Q: How does a binder grip a patch where greasy side chains lie among small, polar and charged ones, covering the hydrophobic surface without stranding polar groups away from water? That is the problem posed by this STAS domain-containing protein from Gammaproteobacteria.

The target sequence is: MAVTTQVSSDEKVITIKVDGRFDFTHQKEFREAYKNHCIPDLLFNVELSGTEYMDSSALGMLLLLKEHADNCKGKVILKQPSEGIIKILDMANFNQLFDIQ

The starting design, an 87-residue minibinder, is: HNSFEGLSPEARQALEAFFAASSAEEQERAVERLAEEDPELARIVRRVGAREARILKAQGGLSEAQISLLVKLYVLRFLMRNYFDDQ

Modelled complex:
């Protein structure tokens, strides 16, 4: 399980990759990836291609990121969720709230 | 203010189990464990959870499984915004 963060050279794109389990045991790592980044037009890419499991806390953490980005006039994209992760996102109606690619 | 790291190991485990719960029984057991270790936090979780459940039920169109999932994620949002506010 790992949360890794990459910042683009122009500092306008932040990619947060979550591998393995996305649950509350990693809430501090996830928040640290975004909390100090707030400029207009900032894009947060949450890379879920390696995410094998999410619980309700992960969904809540995604909402907190969305609120942070909105307050900064930025945007969040959820990228490459597996079929199983898509079902969890859809159950919470996140397909209506997030740009999921 | 409070922090997740400041909870006893037992309270942290109970809260983690609450968020991971896949049934109402697992969820209730986790809150009971939390109440044994941190009664104030357990009261908050119960009060916020009950409020969110009422709001969601009033909307209509949600299954019990959806309400359970949404309640817990909204409890997480509340705790991170209002209880575990740190640096």
């Amino acid at each position: 399980m790992a949360v890794t963060t990459q910042v683009s050279s122009d500092e306008k794109v932040i990619t947060i990759k979550v591998d393995g389990r996305f649950d509350f045991t990693h809430q501090k790592e996830f928040r640290e990836a975004y909390k100090n980044h707030c400029i207009p037009d900032l894009l947060f890419n949450v890379e879920l291609s390696g995410t094998e499991y999410m619980d309700s806390s992960a969904l809540g953490m995604l909402l907190l990121l969305k609120e942070h980005a909105d307050n900064c006039k930025g945007k969040v994209i959820l990228k490459q969720p597996s079929e199983g992760i898509i079902k969890i996102l859809d159950m919470a109606n996140f397909n209506q709230l997030f740009d999921i690619q | 203010h409070n922090s997740f790291e400041g909870l006893s190991p037992e309270a942290r485990q109970a809260l983690e189990a609450f968020f991971a719960a896949s049934s109402a029984e697992e969820q209730e057991r986790a809150v009971e464990r939390l109440a044994e270790e941190d009664p104030e936090l357990a009261r908050i979780v119960r009060r916020v959870g009950a409020r969110e459940a009422r709001i969601l039920k009033a909307q209509g169109g949600l299954s019990e499984a959806q309400i359970s999932l949404l309640v817990k994620l909204y409890v997480l949002r509340f705790l991170m915004r209002n209880y575990f506010d740190d640096q």

A: The binder sets its fourth helix against a mostly helical surface, while its first helix meets the target's loop around Phe24. All structures and binding outcomes here are computed predictions, with nothing measured at the bench.

Q: Round 1 changes binder lysine 72 to arginine and leucine 76 to phenylalanine, both in the fourth helix. Lys72 rests on target Ser56, and Leu76 on target Phe24, Ser57, Gly60 and Met61. How would this change engagement?

A: It strengthens predicted engagement, and both mutations carry forward. Phe76 keeps the leucine's partners and adds target Gln27 and Leu64, while Arg72 only grazes Ser56. The ring may fill the space over tiny Gly60 more fully, but neither mutation can be credited alone.

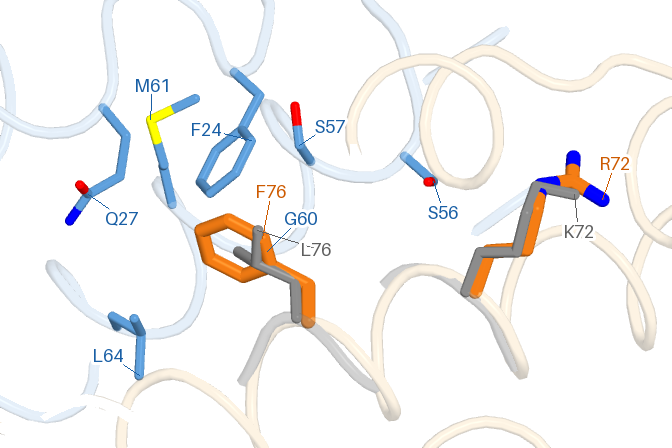
Lysine 72 to arginine and leucine 76 to phenylalanine, with old side chains gray, new ones orange, and target residues, including Phe24, Ser56 and Gly60, blue. Here and below, any dashes link polar atoms that lie close in one sampled model; the text goes by what most predictions agree on, which may be fewer bonds.

Q: Round 2 changes glutamate 16 to glutamine in the first helix and alanine 65 to isoleucine in the fourth. Glu16 lies against target Phe24, and Ala65 skims target Met91. Is binding tighter, looser or the same as in the best design so far?

A: About the same, by prediction, so neither is kept. Gln16 still meets Phe24, suggesting that this contact needs no charge. Ile65 settles against Met91 without evident gain.

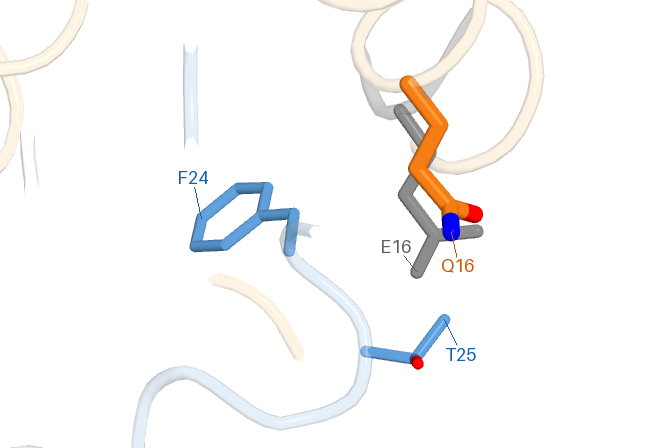
Glutamate 16 to glutamine, beside target Phe24 and Thr25.

Q: Round 3 changes methionine 80 to serine in the fourth helix, where Met80 touches target Phe24, Gln27 and Leu64. What is the consequence for engagement?

A: Probably no change, the prediction says, and Met80 stays. Ser80 merely brushes Leu64, while binder Asp86 gains packing and a salt bridge with target Arg31. That may offset the loss, or the methionine may contribute little.

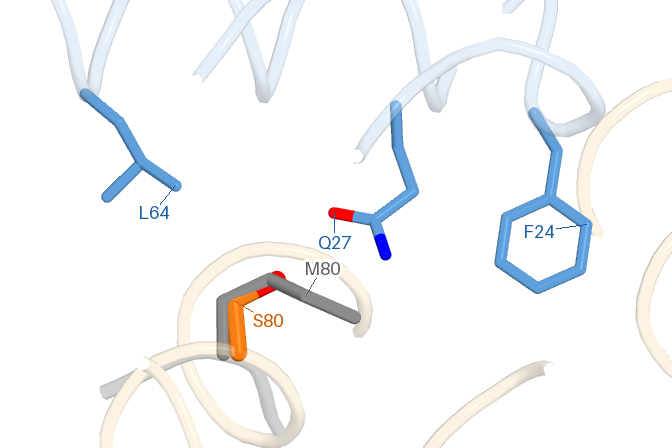
Methionine 80 to serine, with target Phe24, Gln27 and Leu64.

Q: Round 4 changes alanine 20 to phenylalanine in the first helix and glutamine 87 to tyrosine at the tail. Ala20 just reaches target Tyr53 and Asp55, and Gln87 has a backbone hydrogen bond with target Arg31. Does binding improve?

A: No, predicted binding declines sharply, and both are dropped. Phe20 presses on target Asp23 and Asp55, while Tyr87 loses the hydrogen bond and hardly reaches target Lys28. Binder Leu73 also loses target Phe94. A greasy ring may deprive the carboxylates of water, though the tail mutation could share the blame.

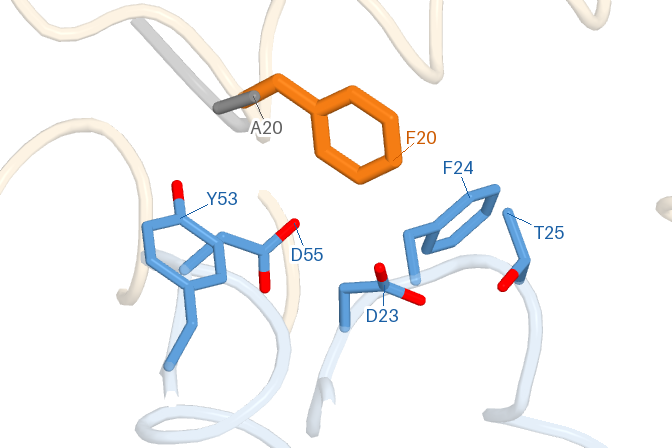
Alanine 20 to phenylalanine, near target Asp23, Tyr53 and Asp55.

Q: Round 5 changes arginine 81 to threonine in the fourth helix and aspartate 86 to asparagine in the tail. Arg81 leans on target Leu64, and Asp86 has a backbone hydrogen bond with target Arg31. Any binding benefit?

A: No predicted benefit and no harm, so neither is adopted. Thr81 keeps only faint contact with Leu64, and Asn86 rests against Arg31. Neither original charge appears essential.

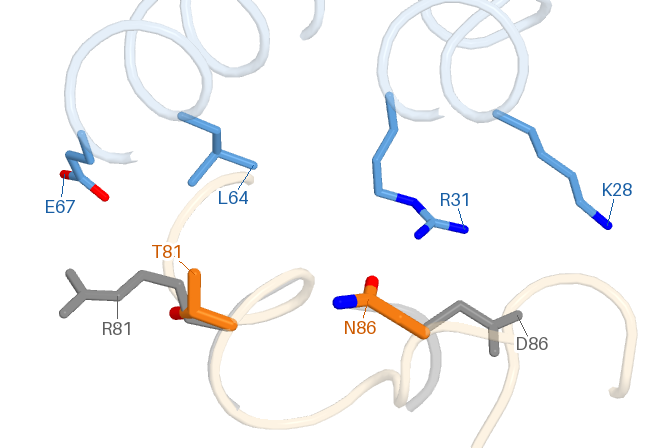
Arginine 81 to threonine and aspartate 86 to asparagine, with target Arg31, Leu64 and Glu67.

Q: Round 6 changes phenylalanine 4 to tyrosine in the binder's opening loop, where Phe4 sits against target Phe24. How would that change engagement?

A: It leaves modelled engagement about unchanged, and Phe4 stays. Tyr4 meets the same target ring, so the added hydroxyl seems to be accommodated without being useful.

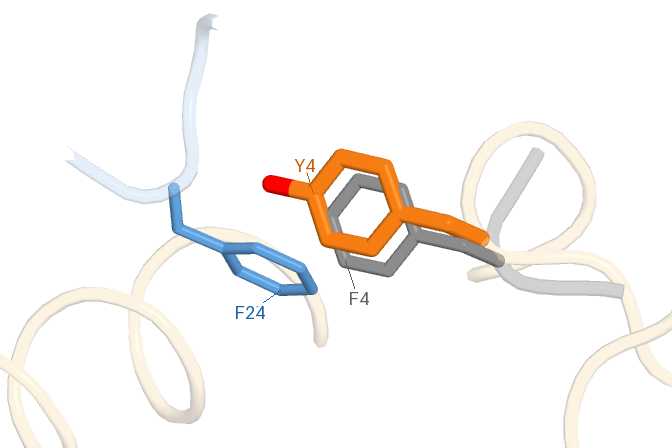
Phenylalanine 4 to tyrosine, beside target Phe24.

Q: Round 7 changes leucine 73 to valine in the middle of the fourth helix. Leu73 contacts target Ser56, Leu59 and Phe94. Tighter, looser or the same?

A: Tighter in the prediction, making this the best design so far. Val73 keeps Ser56 and Leu59 but gives up Phe94, and binder Arg81 comes off target Leu64. These losses do not explain the gain, although a shorter side chain might let the helix seat more comfortably.

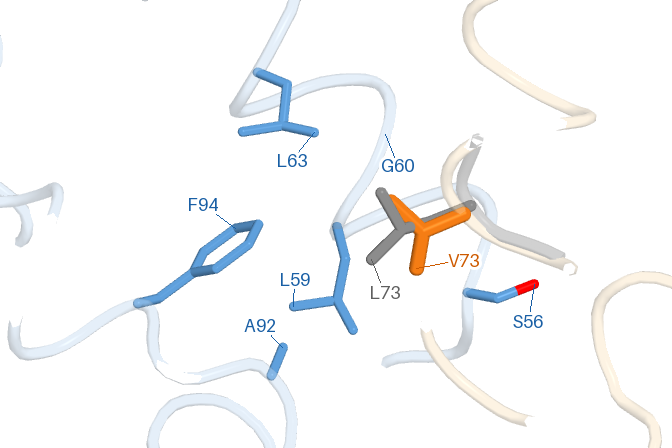
Leucine 73 to valine, among target Ser56, Leu59 and Phe94.

Q: Round 8 changes phenylalanine 76 to valine. The ring touches target Phe24, Gln27, Ser57, Gly60 and Met61. What do you predict for engagement?

A: Little change is expected, so Phe76 remains. Val76 keeps Phe24, Ser57 and Gly60. Binder Met80 picks up target Met61, and binder Phe84 meets target Phe24 as binder Leu15 and Glu16 lose it. Neighbours may be compensating for the smaller side chain.

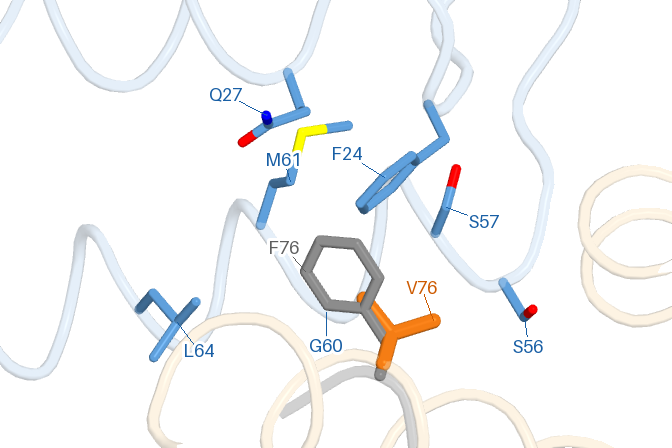
Phenylalanine 76 to valine, with target Phe24, Ser57, Gly60 and Met61.

Q: Round 9 changes methionine 80 to isoleucine and arginine 81 to methionine. Met80 lies on target Phe24, Gln27 and Leu64, while Arg81 now forms a salt bridge with target Glu67. Does this improve on the best design so far?

A: No, computed binding is on a par, and neither is kept. Ile80 retains Gln27 and Leu64, and Met81 trades the salt bridge for packing on Leu64. Salt bridges compete with water, which may be why this one is replaceable.

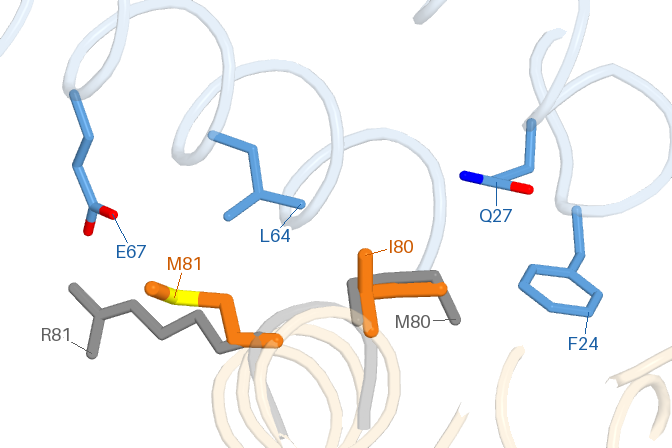
Methionine 80 to isoleucine and arginine 81 to methionine, near target Gln27, Leu64 and Glu67.

Q: Round 10 changes phenylalanine 4 to leucine, at the loop contact with target Phe24. Any binding benefit?

A: Yes, a predicted benefit, and Leu4 carries forward. It still rests on Phe24, and binder Asp86 gains a backbone hydrogen bond with target Arg31. Since tyrosine makes no difference here, a smaller aliphatic group may fit better than either ring, though the local contacts do not show why.

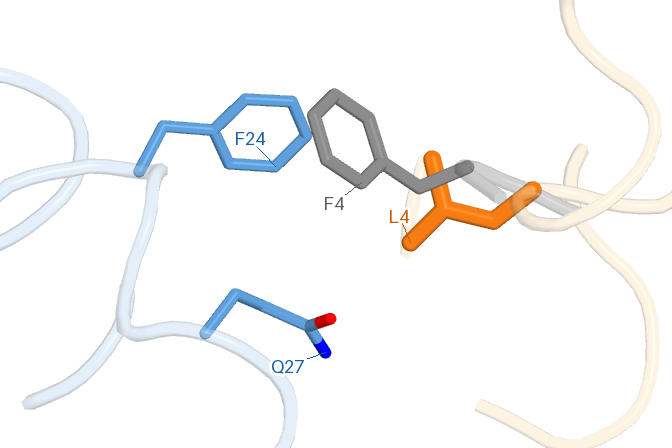
Phenylalanine 4 to leucine, with target Phe24 and Gln27.

Q: Round 11 changes alanine 65 to leucine and arginine 72 to isoleucine. Ala65 lightly touches target Met91, as Arg72 does target Ser56. How would engagement respond?

A: It weakens greatly in the prediction, and the pair is discarded. Leu65 lies against Met91 and Ile72 against Ser56, but binder Phe19 loses its backbone hydrogen bonds with that serine. Binder Leu69 swaps its packing there for a backbone hydrogen bond. Added bulk may disturb the fit around Ser56, though this round alone cannot separate the mutations.

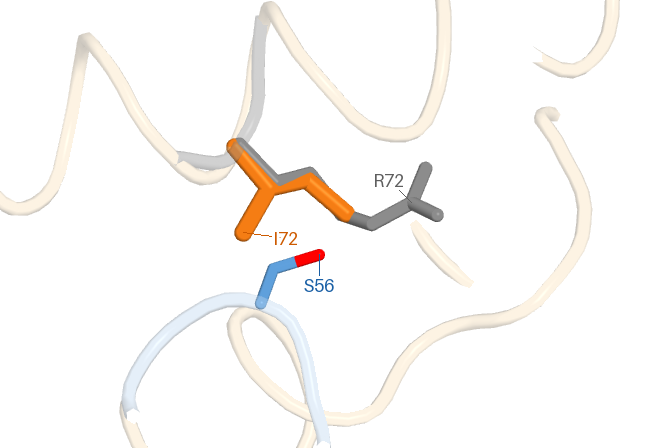
Arginine 72 to isoleucine, beside target Ser56.

Q: Round 12 changes only alanine 65 to leucine, at that glancing contact with target Met91. Tighter, looser or the same?

A: Much the same, as modelled, so Ala65 stays. Leu65 finds no steady partner on the target. Its harmlessness alone points to Ile72, by itself or in combination, as the likely cause of the previous loss.

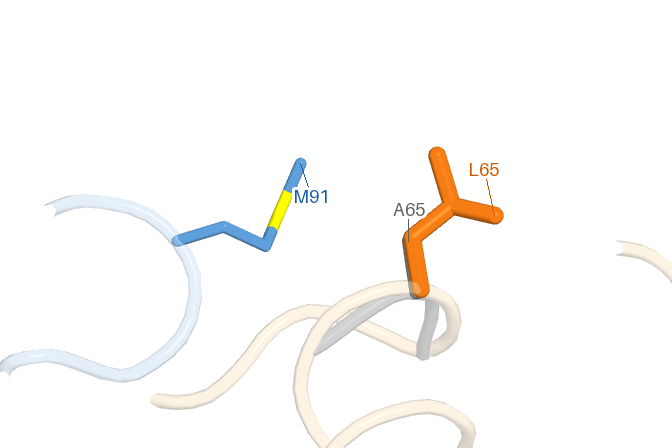
Alanine 65 to leucine, near target Met91.

Q: Round 13 changes arginine 12 to glycine and phenylalanine 19 to arginine, in the first helix. Both old residues touch target Phe24, and Phe19 also contacts target Ser57 and makes backbone hydrogen bonds with target Ser56. What follows for engagement?

A: Far weaker engagement is predicted, and both are rejected. The binder can no longer be placed reliably, so its new contacts are unknown. Arginine brings charge to a hydrophobic contact and glycine tends to loosen helices; either could be responsible.

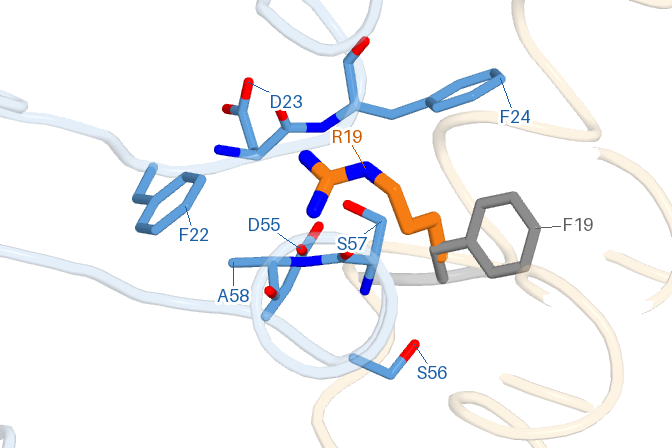
Phenylalanine 19 to arginine, laid onto the earlier design's pose near target Phe24, Ser56 and Ser57.

Q: Round 14 changes phenylalanine 76 to lysine, amid target Phe24, Gln27, Ser57, Gly60 and Met61. Is binding improved?

A: No, predicted binding falls steeply, and Phe76 stays. No trustworthy bound arrangement emerges. Because valine is tolerated, losing the ring is an unlikely explanation; burying a positive charge without a partner is more plausible.

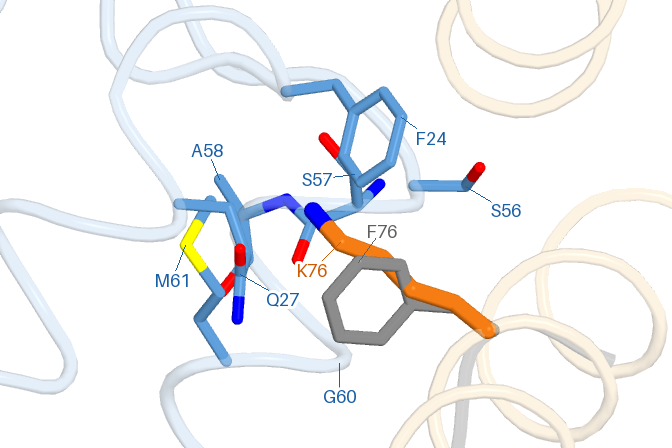
Phenylalanine 76 to lysine, overlaid on the earlier design's pose among target Phe24, Gly60 and Met61.

Q: Round 15 changes phenylalanine 76 to histidine, among those same target neighbours. Any benefit there?

A: Neither benefit nor harm is predicted, so Phe76 is retained. His76 fits against target Phe24, Ser57, Gly60 and Met61 and hydrogen bonds to target Gln27. Unlike lysine, histidine is mostly neutral, and the site seems to accept polarity that finds a partner.

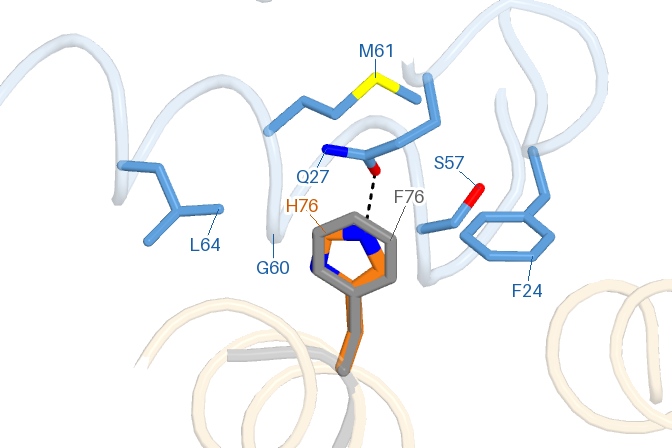
Phenylalanine 76 to histidine, with target Phe24, Gln27 and Met61.

Q: Round 16 changes glutamate 16 to glycine and, in the fourth helix, arginine 77 to alanine. Glu16 rests on target Phe24, and Arg77 on target Leu64. How would this alter engagement?

A: It leaves predicted engagement roughly unchanged, and neither is kept. Gly16 only skims target Phe24 and Asp55, and Ala77 grazes Leu64. Binder Leu4 loses Phe24 and binder Asp86 its bond to target Arg31, while binder Phe76 gains Leu64. Both long side chains appear dispensable.

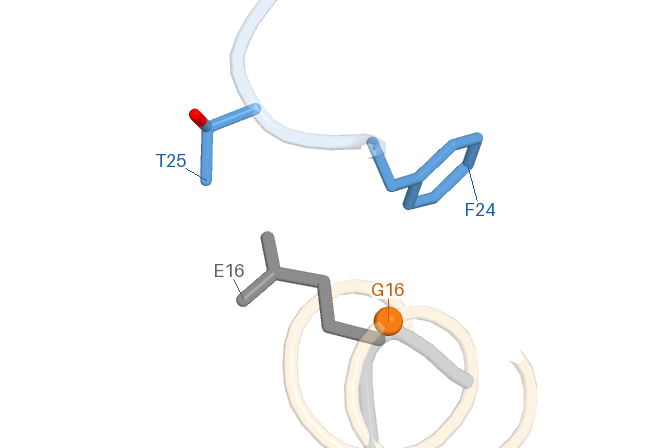
Glutamate 16 to glycine, beside target Phe24 and Thr25.

Q: Round 17 changes phenylalanine 19 to tyrosine and leucine 62 to tyrosine. Phe19 touches target Phe24 and Ser57 and hydrogen bonds with target Ser56, while Leu62, in a loop, brushes target Asn93. Tighter, looser or the same?

A: About the same by prediction, so neither is adopted. Tyr19 preserves the packing and backbone hydrogen bonds, and Tyr62 scarcely reaches Asn93. Keeping the ring at position 19 probably preserves the local fit.

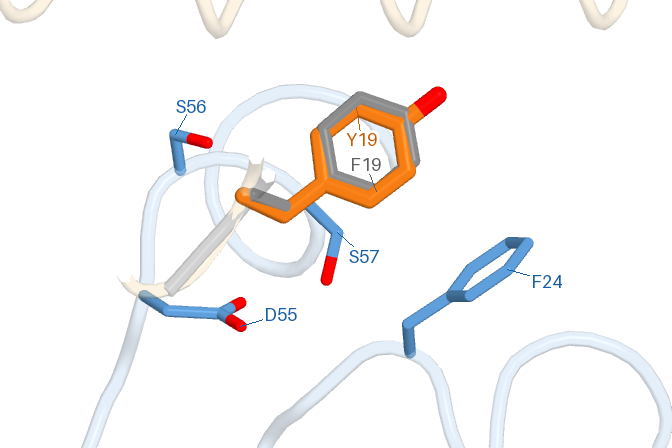
Phenylalanine 19 to tyrosine, with target Phe24, Ser56 and Ser57.

Q: Which design comes out best overall?

A: The one from round 10, which is predicted to bind far better than the start, with a confidently modelled interface. It combines phenylalanine 4 to leucine, lysine 72 to arginine, leucine 73 to valine and leucine 76 to phenylalanine.

Its sequence is: HNSLEGLSPEARQALEAFFAASSAEEQERAVERLAEEDPELARIVRRVGAREARILKAQGGLSEAQISLLVRVYVFRFLMRNYFDDQ

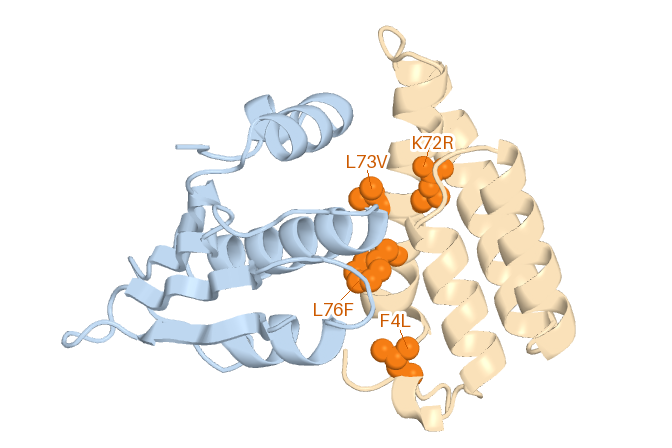
The whole final complex, with the target pale blue, the binder pale orange and side chains that differ from the start as orange spheres.

Q: What does this target want from a binder?

A: The predictions favor well-fitted hydrophobic cover over target Phe24 and the helix running from target Ser56 to Leu64. On the binder, that means leucine over a ring at position 4, valine over leucine at 73, and an uncharged residue at 76, where phenylalanine, valine and histidine fare alike. Phenylalanine or tyrosine suits position 19, with its backbone hydrogen bonds to target Ser56 intact. Binder Gln66, Leu69 and Leu70 cover target Met91 and Ala92, but their preferences are untested. Positions 16, 65, 77, 80, 81 and 86 tolerate substitution.

The predictions argue most directly against lysine at 76. With less certainty, because the mutations come in pairs, they also disfavor isoleucine in place of Arg72, arginine at 19 together with glycine at 12, and a bulky ring at 20 against the target's aspartates.